The starting design is an antibody Fv modelled against YhjQ, a bacterial cysteine-rich protein. Its heavy chain sits mainly over a target loop, while its light chain reaches across the neighbouring helices.

Target sequence: MKSMSCIEACQKCAVACQHCLYQMAGMKSSNDCPKCCIECVDLCEQCVRAMVRESRFASRICGLCADACDWCADQCGQHDHEHCQKCAAACRACAKECRQMATAA

Starting design: VH: QVQLVQSGAEVKKPGASVKVSCKASGYTFTSYYIHWVRQAPGQGLEWMGWIDPGSGETNYAQKVQGRVTMTADTSTSTAYMDLRSLRSDDTAVYYCARPSVDTGLAVWGQGTTVTVSS VL: DIVMTQTPLSLSVTPGQPASISCKSSQSLDDFPDIILLYWYLQKPGQPPQLLIYEVSNRASGVPDRFSGSGSGTDFTLKISRVEAEDVGIYYCMQSELDLRTFGQGTKVEIK

Here is the predicted structure of the unmutated complex.
Amino acid sequence: MKSMSCIEACQKCAVACQHCLYQMAGMKSSNDCPKCCIECVDLCEQCVRAMVRESRFASRICGLCADACDWCADQCGQHDHEHCQKCAAACRACAKECRQMATAA
Amino acid sequence: QVQLVQSGAEVKKPGASVKVSCKASGYTFTSYYIHWVRQAPGQGLEWMGWIDPGSGETNYAQKVQGRVTMTADTSTSTAYMDLRSLRSDDTAVYYCARPSVDTGLAVWGQGTTVTVSS
Amino acid sequence: DIVMTQTPLSLSVTPGQPASISCKSSQSLDDFPDIILLYWYLQKPGQPPQLLIYEVSNRASGVPDRFSGSGSGTDFTLKISRVEAEDVGIYYCMQSELDLRTFGQGTKVEIK
């Protein structure tokens, strides 16, 4: 499966964003980190399904996912909590992979 | 350009307090944590803690817990580190530092020398 | 706290030769999602520290590719493929796992 590295990056990103979101529950956020984590979880999981299905829409979904991951990397990277830093790093890796998938079409 | 400019050198007696300032410019002050790191003469770097200027949340190293207070004034884009009950082994250069979006502590202040002597 | 131990503490290098600095943590830094918050800094004489490497192996902006980082678990390495005069200073590793930051004791690099 040509997209395995992208699938793995999306899976790791979804888990990291969900963990970050849960760790932030009940905290006051000074930026969009909670919101972008929500969006990233949904889009990364959809990317995985689309790629496995070889969906005609996989390239476009990956493109949107890359944009969401860039936003999340920026917002979560501003927080120096371990879960935020790891989420930001996972999002950077995911965005890179998803961008490559989006442009390969 | 992103800059952190610190207050000038301080000389203090044991038992006193010191408050070092760190004025930020060139970016949105509330978007990045400010870390404080000190370096005793001839010694290595020692992390003291951070503050999130956006929420006021702080996290302190165990060795200074109870003696340090970090604050931020968003109206002046200035972070402060207040160290109380000074001892001679608190003599050090105190740095403030800010992370980059993608990296660790990438922007550093020029340092503030604090000397504690009787 | 996680203790970071650097070896060697001092290194004299002939210009153009490689250098290698080891950093060992008192406990494994491996954690999900395979992201290790391990950093390398250079402090040149009379200057504040500057970031070289973040997350084990990524070069910070403007850092030459003669610098590389590697490692996992408890063992991490900074390599300089060809040491230049401007590389003189004290190199520190730092970890930020468990929401705490711990620096190694530093490695002084000099030109012979």

Numbering is sequential along each chain, and binder residues are marked heavy or light. Heavy Tyr33, His35, Trp50 and Glu57 surround the target's His79–Asp80–His81 loop. The light chain lays hydrophobic side chains against the helices and pairs acidic ones with target Lys12, Lys86 and Arg92. Every structure and every effect on binding described here comes from computation, not experiment.

## Trial 1: Heavy 102, light 32 and 37

What happens when heavy D102S in CDR-H3 is combined with light F32L/L37V in CDR-L1?

Prediction: The variant is a far poorer predicted binder than the start. Originally, light Phe32 rests against target Val15, light Leu37 covers target Glu82, Gln85 and Lys86, and heavy Asp102 grazes target Arg92. Shrinking two hydrophobic side chains may loosen the fit, but the variant cannot be placed reliably, and no single mutation can be blamed.

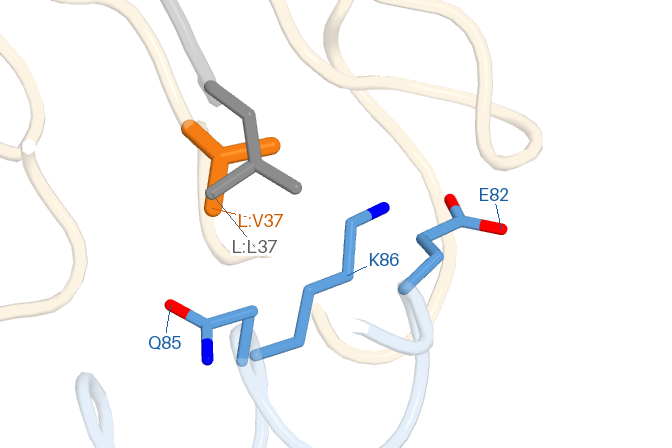
Light L37V beside target Glu82, Gln85 and Lys86, with the old side chain gray, the new one orange and target residues blue. Each close-up shows one of several predicted models, with close polar atoms joined by dashes; a bond that most other predictions lack is treated as absent in the text.

## Trial 2: Heavy 32

Does heavy Y32H, which puts a smaller ring in CDR-H1, make a difference?

Prediction: The mutation is predicted to be neutral and is not kept. Tyrosine lies against target Gln78, whereas histidine only brushes it, suggesting that this contact contributes little.

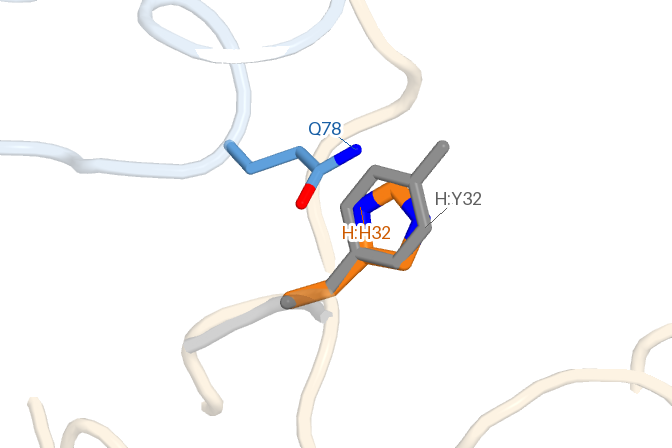
Heavy Y32H beside target Gln78.

## Trial 3: Heavy 57 and 100

How does heavy E57T/S100Y, spanning CDR-H2 and CDR-H3, fare?

Prediction: It scores below the parent sequence. Heavy Glu57 hydrogen-bonds to target His81, while heavy Ser100 has no stable partner. Threonine may be too short for that bond, or tyrosine too bulky for its site, but there is no dependable model of the variant to decide between them.

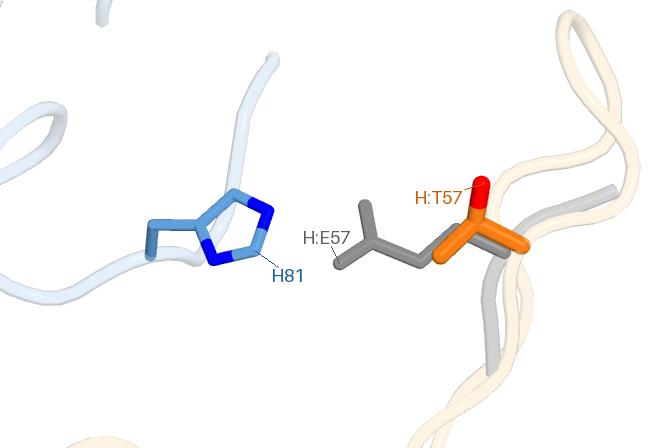
Heavy E57T beside target His81.

## Trial 4: Heavy 102, light 30

What follows from replacing two aspartates, through heavy D102V and light D30E?

Prediction: The variant is predicted to bind better and becomes the parent sequence. Light Asp30 has no lasting contact, but Glu30 forms a salt bridge and a backbone hydrogen bond with target Lys86, despite lying near the acidic target Glu82. Light Asp31 and Glu97 give up their bridges to that lysine, while light Phe32 and Pro33 gain contacts with target His19 and Ala16, respectively.

Heavy Val102 grazes target Arg92 just as the aspartate does. Glutamate's extra reach is therefore a plausible explanation, though neither mutation is tested alone.

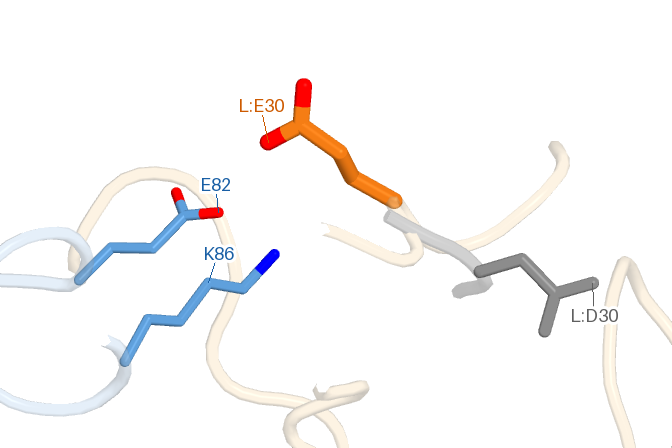
Light D30E with target Glu82 and Lys86.

## Trial 5: Heavy 103, light 34 and 98

What is the effect of heavy T103Y together with light D34A/L98D?

Prediction: The combination is predicted to be deleterious. In CDR-H3, heavy position 103 trades contact with target Gln85 for Gly77. Light Ala34 loses the aspartate's salt bridge to target Lys12. In CDR-L3, light Asp98 keeps the backbone hydrogen bond to target Glu82 but brings a negative charge beside it. Either charge change could account for the drop.

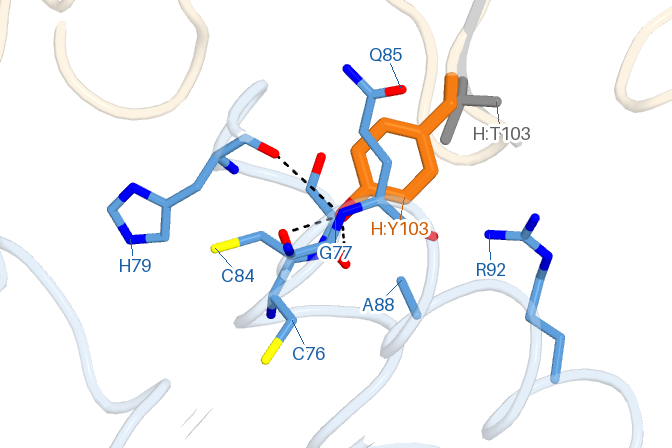
Heavy T103Y among target residues including Gly77, Gln85 and Arg92.

## Trial 6: Light 33 and 34

How does CDR-L1 respond to light P33A/D34E?

Prediction: The variant is predicted to bind worse. Light Pro33 fits against target Lys12, Ala16 and Lys86, whereas alanine only skims the first two. Light Glu34 preserves the salt bridge to target Lys12 without the close packing, and light Asp31 replaces Glu30 as the partner of target Lys86. The loop's shape, which proline restrains, may matter alongside its charge.

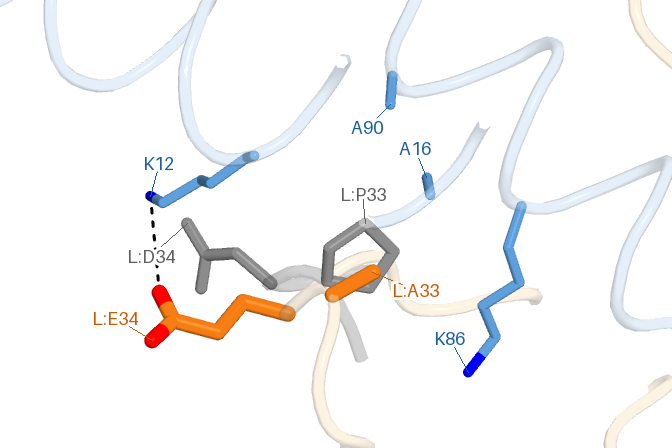
Light P33A/D34E with target Lys12, Ala16, Lys86 and Ala90.

## Trial 7: Heavy 33

What does heavy Y33D, exchanging a CDR-H1 ring for an acid, do?

Prediction: It scores far below the parent sequence. Heavy Tyr33 hydrogen-bonds to target His79 and lies across both His79 and Asp80. The variant has no trustworthy modelled position, but aspartate probably forfeits the ring's packing and may also repel target Asp80.

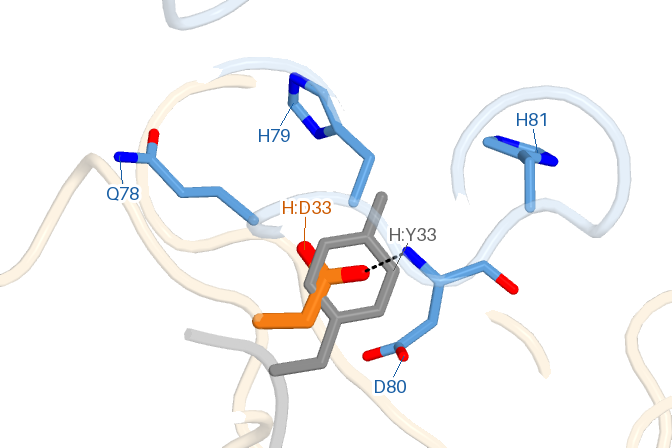
Heavy Y33D with target Gln78, His79, Asp80 and His81.

## Trial 8: Light 31

Does lengthening a CDR-L1 acid by one carbon, with light D31E, matter?

Prediction: The mutation is predicted to be beneficial and is carried forward. Light Asp31 has no steady partner in the parent sequence, and Glu31 only just reaches target Lys86. Nearby, light Glu97 regains its salt bridge to that lysine and light Phe32 settles against it, although light Phe32 and Ile35 lose backbone hydrogen bonds to it. The faint direct contact explains little, so the benefit may come from this rearrangement.

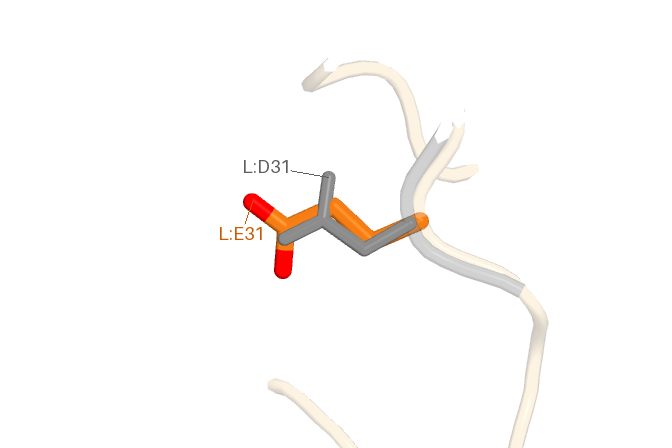
Light D31E, with no target residue close enough to be drawn.

## Trial 9: Heavy 52, light 33 and 54

What comes of heavy D52H in CDR-H2 plus light P33L/Y54E?

Prediction: The variant is predicted to bind far worse. Heavy Asp52 makes only glancing contact with target Ser30 and His79, as does the framework residue light Tyr54 with target Arg92. Light Pro33 sits closely against target Lys12 and Ala16, making its loss a natural suspect. With three mutations and no reliable structure, the cause stays open.

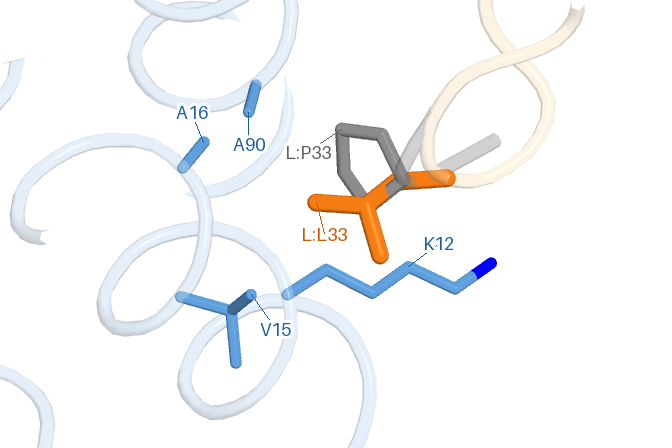
Light P33L with target Lys12, Val15, Ala16 and Ala90.

## Trial 10: Heavy 99 and 103, light 98

What if both CDR3 loops change, through heavy P99L/T103Y and light L98G?

Prediction: The result is a far better predicted binder and becomes the parent sequence. Heavy Tyr103 hydrogen-bonds to target Asp74, replacing threonine's contact with target Gln85. Heavy Leu99 loses proline's slight touch on target Asp80, and light Gly98 retains the backbone bond to target Glu82. Heavy Ser100 and Val102 now engage target Gly77, while heavy Tyr33 exchanges its hydrogen bond to target His79 for packing against His81.

Heavy T103Y also appears in trial 5, without the bond to target Asp74. Removing proline or adding flexible glycine may let the loops settle differently, but the credit belongs to the set.

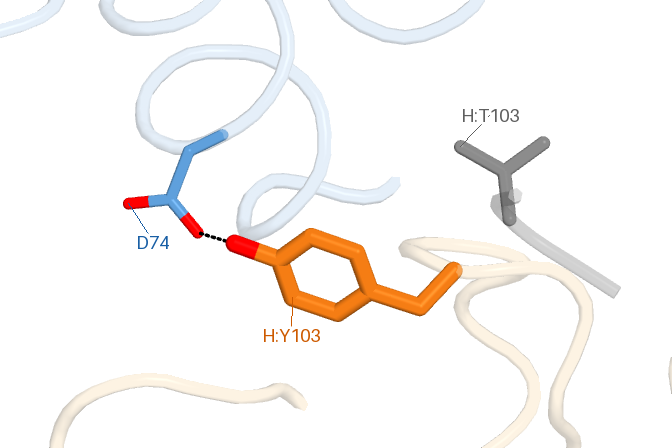
Heavy T103Y beside target Asp74, with the old binder laid onto the new pose.

## Trial 11: Light 34 and 54

How does light D34L/Y54Q, in CDR-L1 and the framework, compare?

Prediction: The pair is predicted to be strongly deleterious. Light Leu34 still touches target Lys12 but cannot form aspartate's salt bridge, and light Glu30 loses its bridge to target Lys86. Light Gln54, like tyrosine, hardly meets target Arg92. The lost charge pairing is the likelier cause.

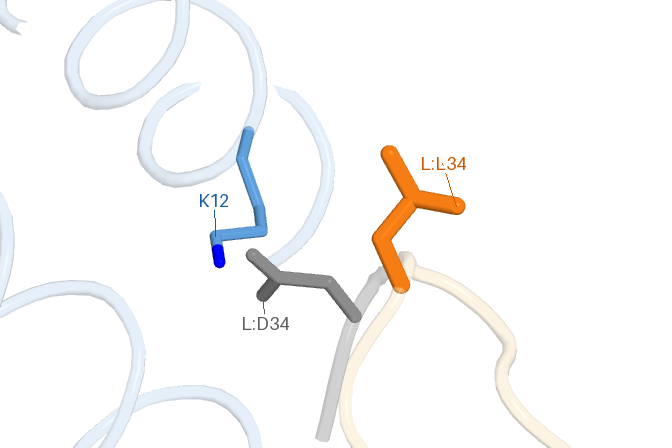
Light D34L beside target Lys12.

## Trial 12: Heavy 32 and 33

What happens when heavy Y32H/Y33S replaces the adjacent CDR-H1 tyrosines?

Prediction: This is a poorer predicted binder. Heavy His32 maintains contact with target Gln78. Heavy Ser33 touches and hydrogen-bonds to target Asp80, but no longer covers the flanking His79 and His81. Since heavy Y32H alone is neutral in the starting design, the missing ring at heavy position 33 is probably responsible.

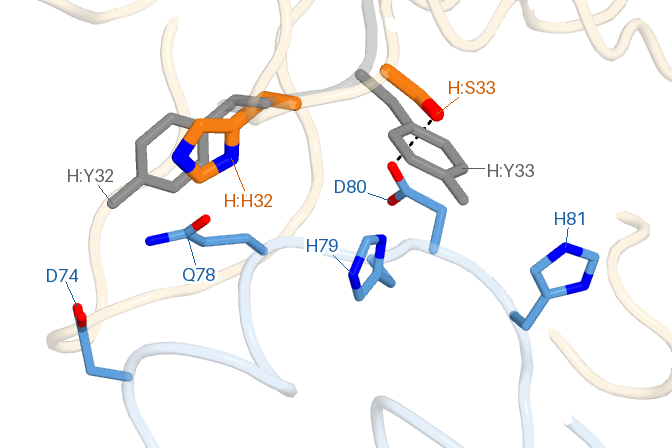
Heavy Y32H/Y33S with target Asp74, Gln78, His79, Asp80 and His81.

## Trial 13: Heavy 33

What does a positive charge in CDR-H1, from heavy Y33K, bring?

Prediction: The variant scores far below the parent sequence. Lysine lies against target Asp80 without forming a salt bridge and loses tyrosine's contacts with target His79 and His81. Heavy Trp50 and Glu57 also let go of target His81. With aspartate, serine and lysine all disfavored, this site appears to need a broad ring more than a charge.

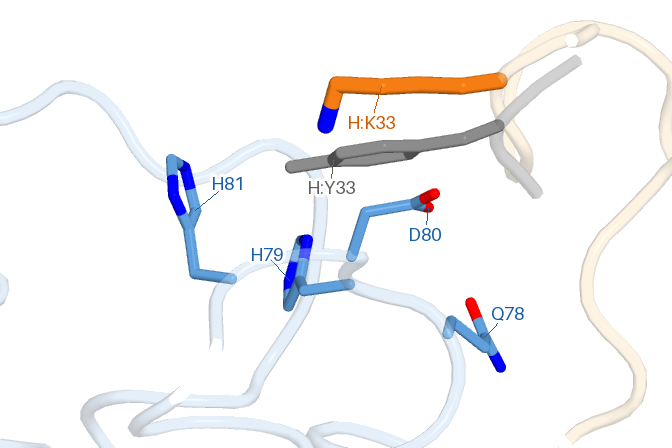
Heavy Y33K with target Gln78, His79, Asp80 and His81.

## Trial 14: Light 55

What is the result of reversing a CDR-L2 charge with light E55K?

Prediction: The variant is predicted to bind far worse. Light Glu55 forms a salt bridge with target Arg92, whereas lysine rests against target Ala89 instead. Heavy Tyr103 also loses its bond to target Asp74, and heavy Ser100 and Val102 leave target Gly77. This charge pair may therefore help position both chains.

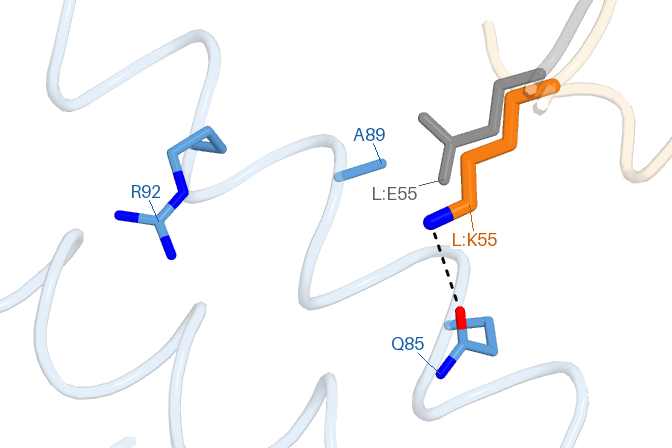
Light E55K with target Gln85, Ala89 and Arg92.

## Trial 15: Heavy 32 and 52, light 99

Where does heavy Y32L/D52M with light D99R leave the design?

Prediction: It scores below the parent sequence. Heavy Leu32 keeps the contact with target Gln78, and heavy Met52 remains marginal at target Ser30. The clearest change is in CDR-L3, where light Asp99 hydrogen-bonds to target His81 and the Glu82 backbone, but arginine finds no stable partner. Losing those bonds plausibly explains the decline, although the mutation is not isolated.

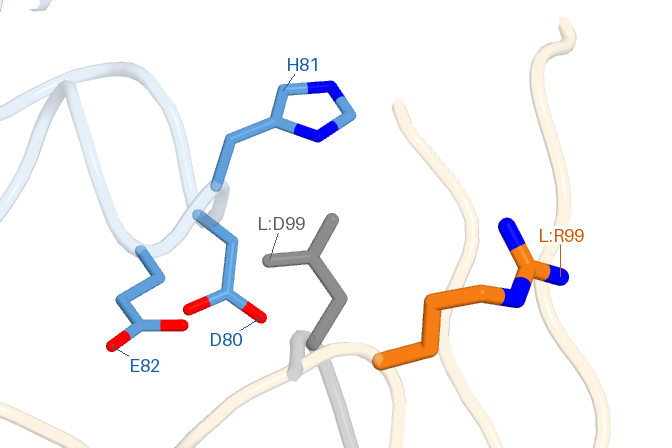
Light D99R with target Asp80, His81 and Glu82.

## Trial 16: Heavy 32

Does removing a hydroxyl with heavy Y32F change anything?

Prediction: The variant scores about level with the parent sequence, which is retained. Phenylalanine meets target Gln78 as tyrosine does, so the hydroxyl seems dispensable.

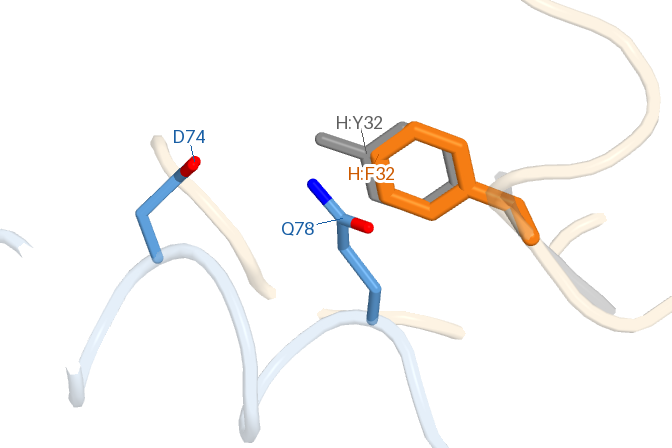
Heavy Y32F with target Asp74 and Gln78.

## Trial 17: Heavy 100, light 37

How do two larger side chains, from heavy S100T and light L37Y, fare?

Prediction: Together they give a far poorer predicted binder. Heavy Thr100 hydrogen-bonds to target Asp80 instead of the Gly77 backbone. Light Tyr37 touches target Gln85 and bonds to its backbone, but drops leucine's contacts with target Glu82 and Lys86. Heavy Tyr103 also loses target Asp74. Added bulk at either site may shift the interface, at a cost that the new hydrogen bonds do not repay.

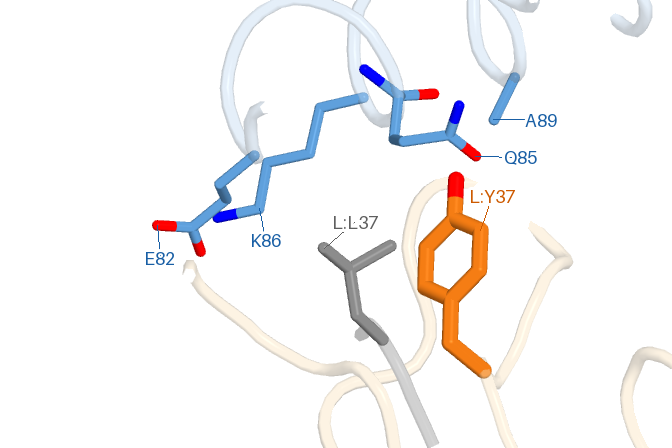
Light L37Y with target Glu82, Gln85, Lys86 and Ala89.

## The resulting design

The best design carries heavy P99L/D102V/T103Y and light D30E/D31E/L98G, from trials 4, 8 and 10. It is predicted to bind far better than the start, and its interface is modelled with confidence.

Final design: VH: QVQLVQSGAEVKKPGASVKVSCKASGYTFTSYYIHWVRQAPGQGLEWMGWIDPGSGETNYAQKVQGRVTMTADTSTSTAYMDLRSLRSDDTAVYYCARLSVVYGLAVWGQGTTVTVSS VL: DIVMTQTPLSLSVTPGQPASISCKSSQSLEEFPDIILLYWYLQKPGQPPQLLIYEVSNRASGVPDRFSGSGSGTDFTLKISRVEAEDVGIYYCMQSEGDLRTFGQGTKVEIK

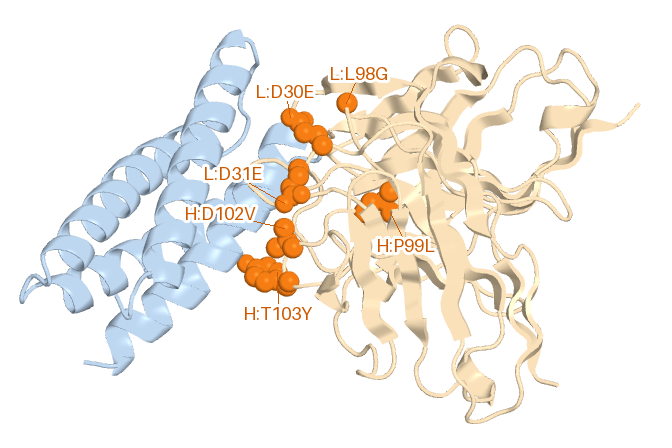
The final complex, with the target pale blue, the binder pale orange and side chains that differ from the start as orange spheres.

## What YhjQ wants from a binder

At the target's His79–Asp80–His81 loop, the predictions favor an aromatic ring at heavy Tyr33, accompanied by heavy Trp50 and by hydrogen bonds from heavy His35 and Glu57 and light Asp99 and Arg101. Beside it, they favor heavy Leu99 and Tyr103 with light Gly98 as a set, with the tyrosine reaching target Asp74 and the compact heavy Ser100 and Val102 meeting target Gly77.

Along the helices, they favor acids facing the target's basic residues: light Glu55 for Arg92, light Asp34 for Lys12, and the longer glutamates at light 30 and 31 near Lys86. Light Phe32, Pro33, Ile35 and Leu37 supply the hydrophobic fit. Heavy position 32 is more forgiving, accepting histidine or phenylalanine.

The clearest things to avoid are a charged residue at heavy 33 and a charge reversal at light 55. Combined mutations also argue, less directly, against replacing light Pro33, resizing light Leu37, enlarging heavy Ser100, or removing the acids at light 34 and 99.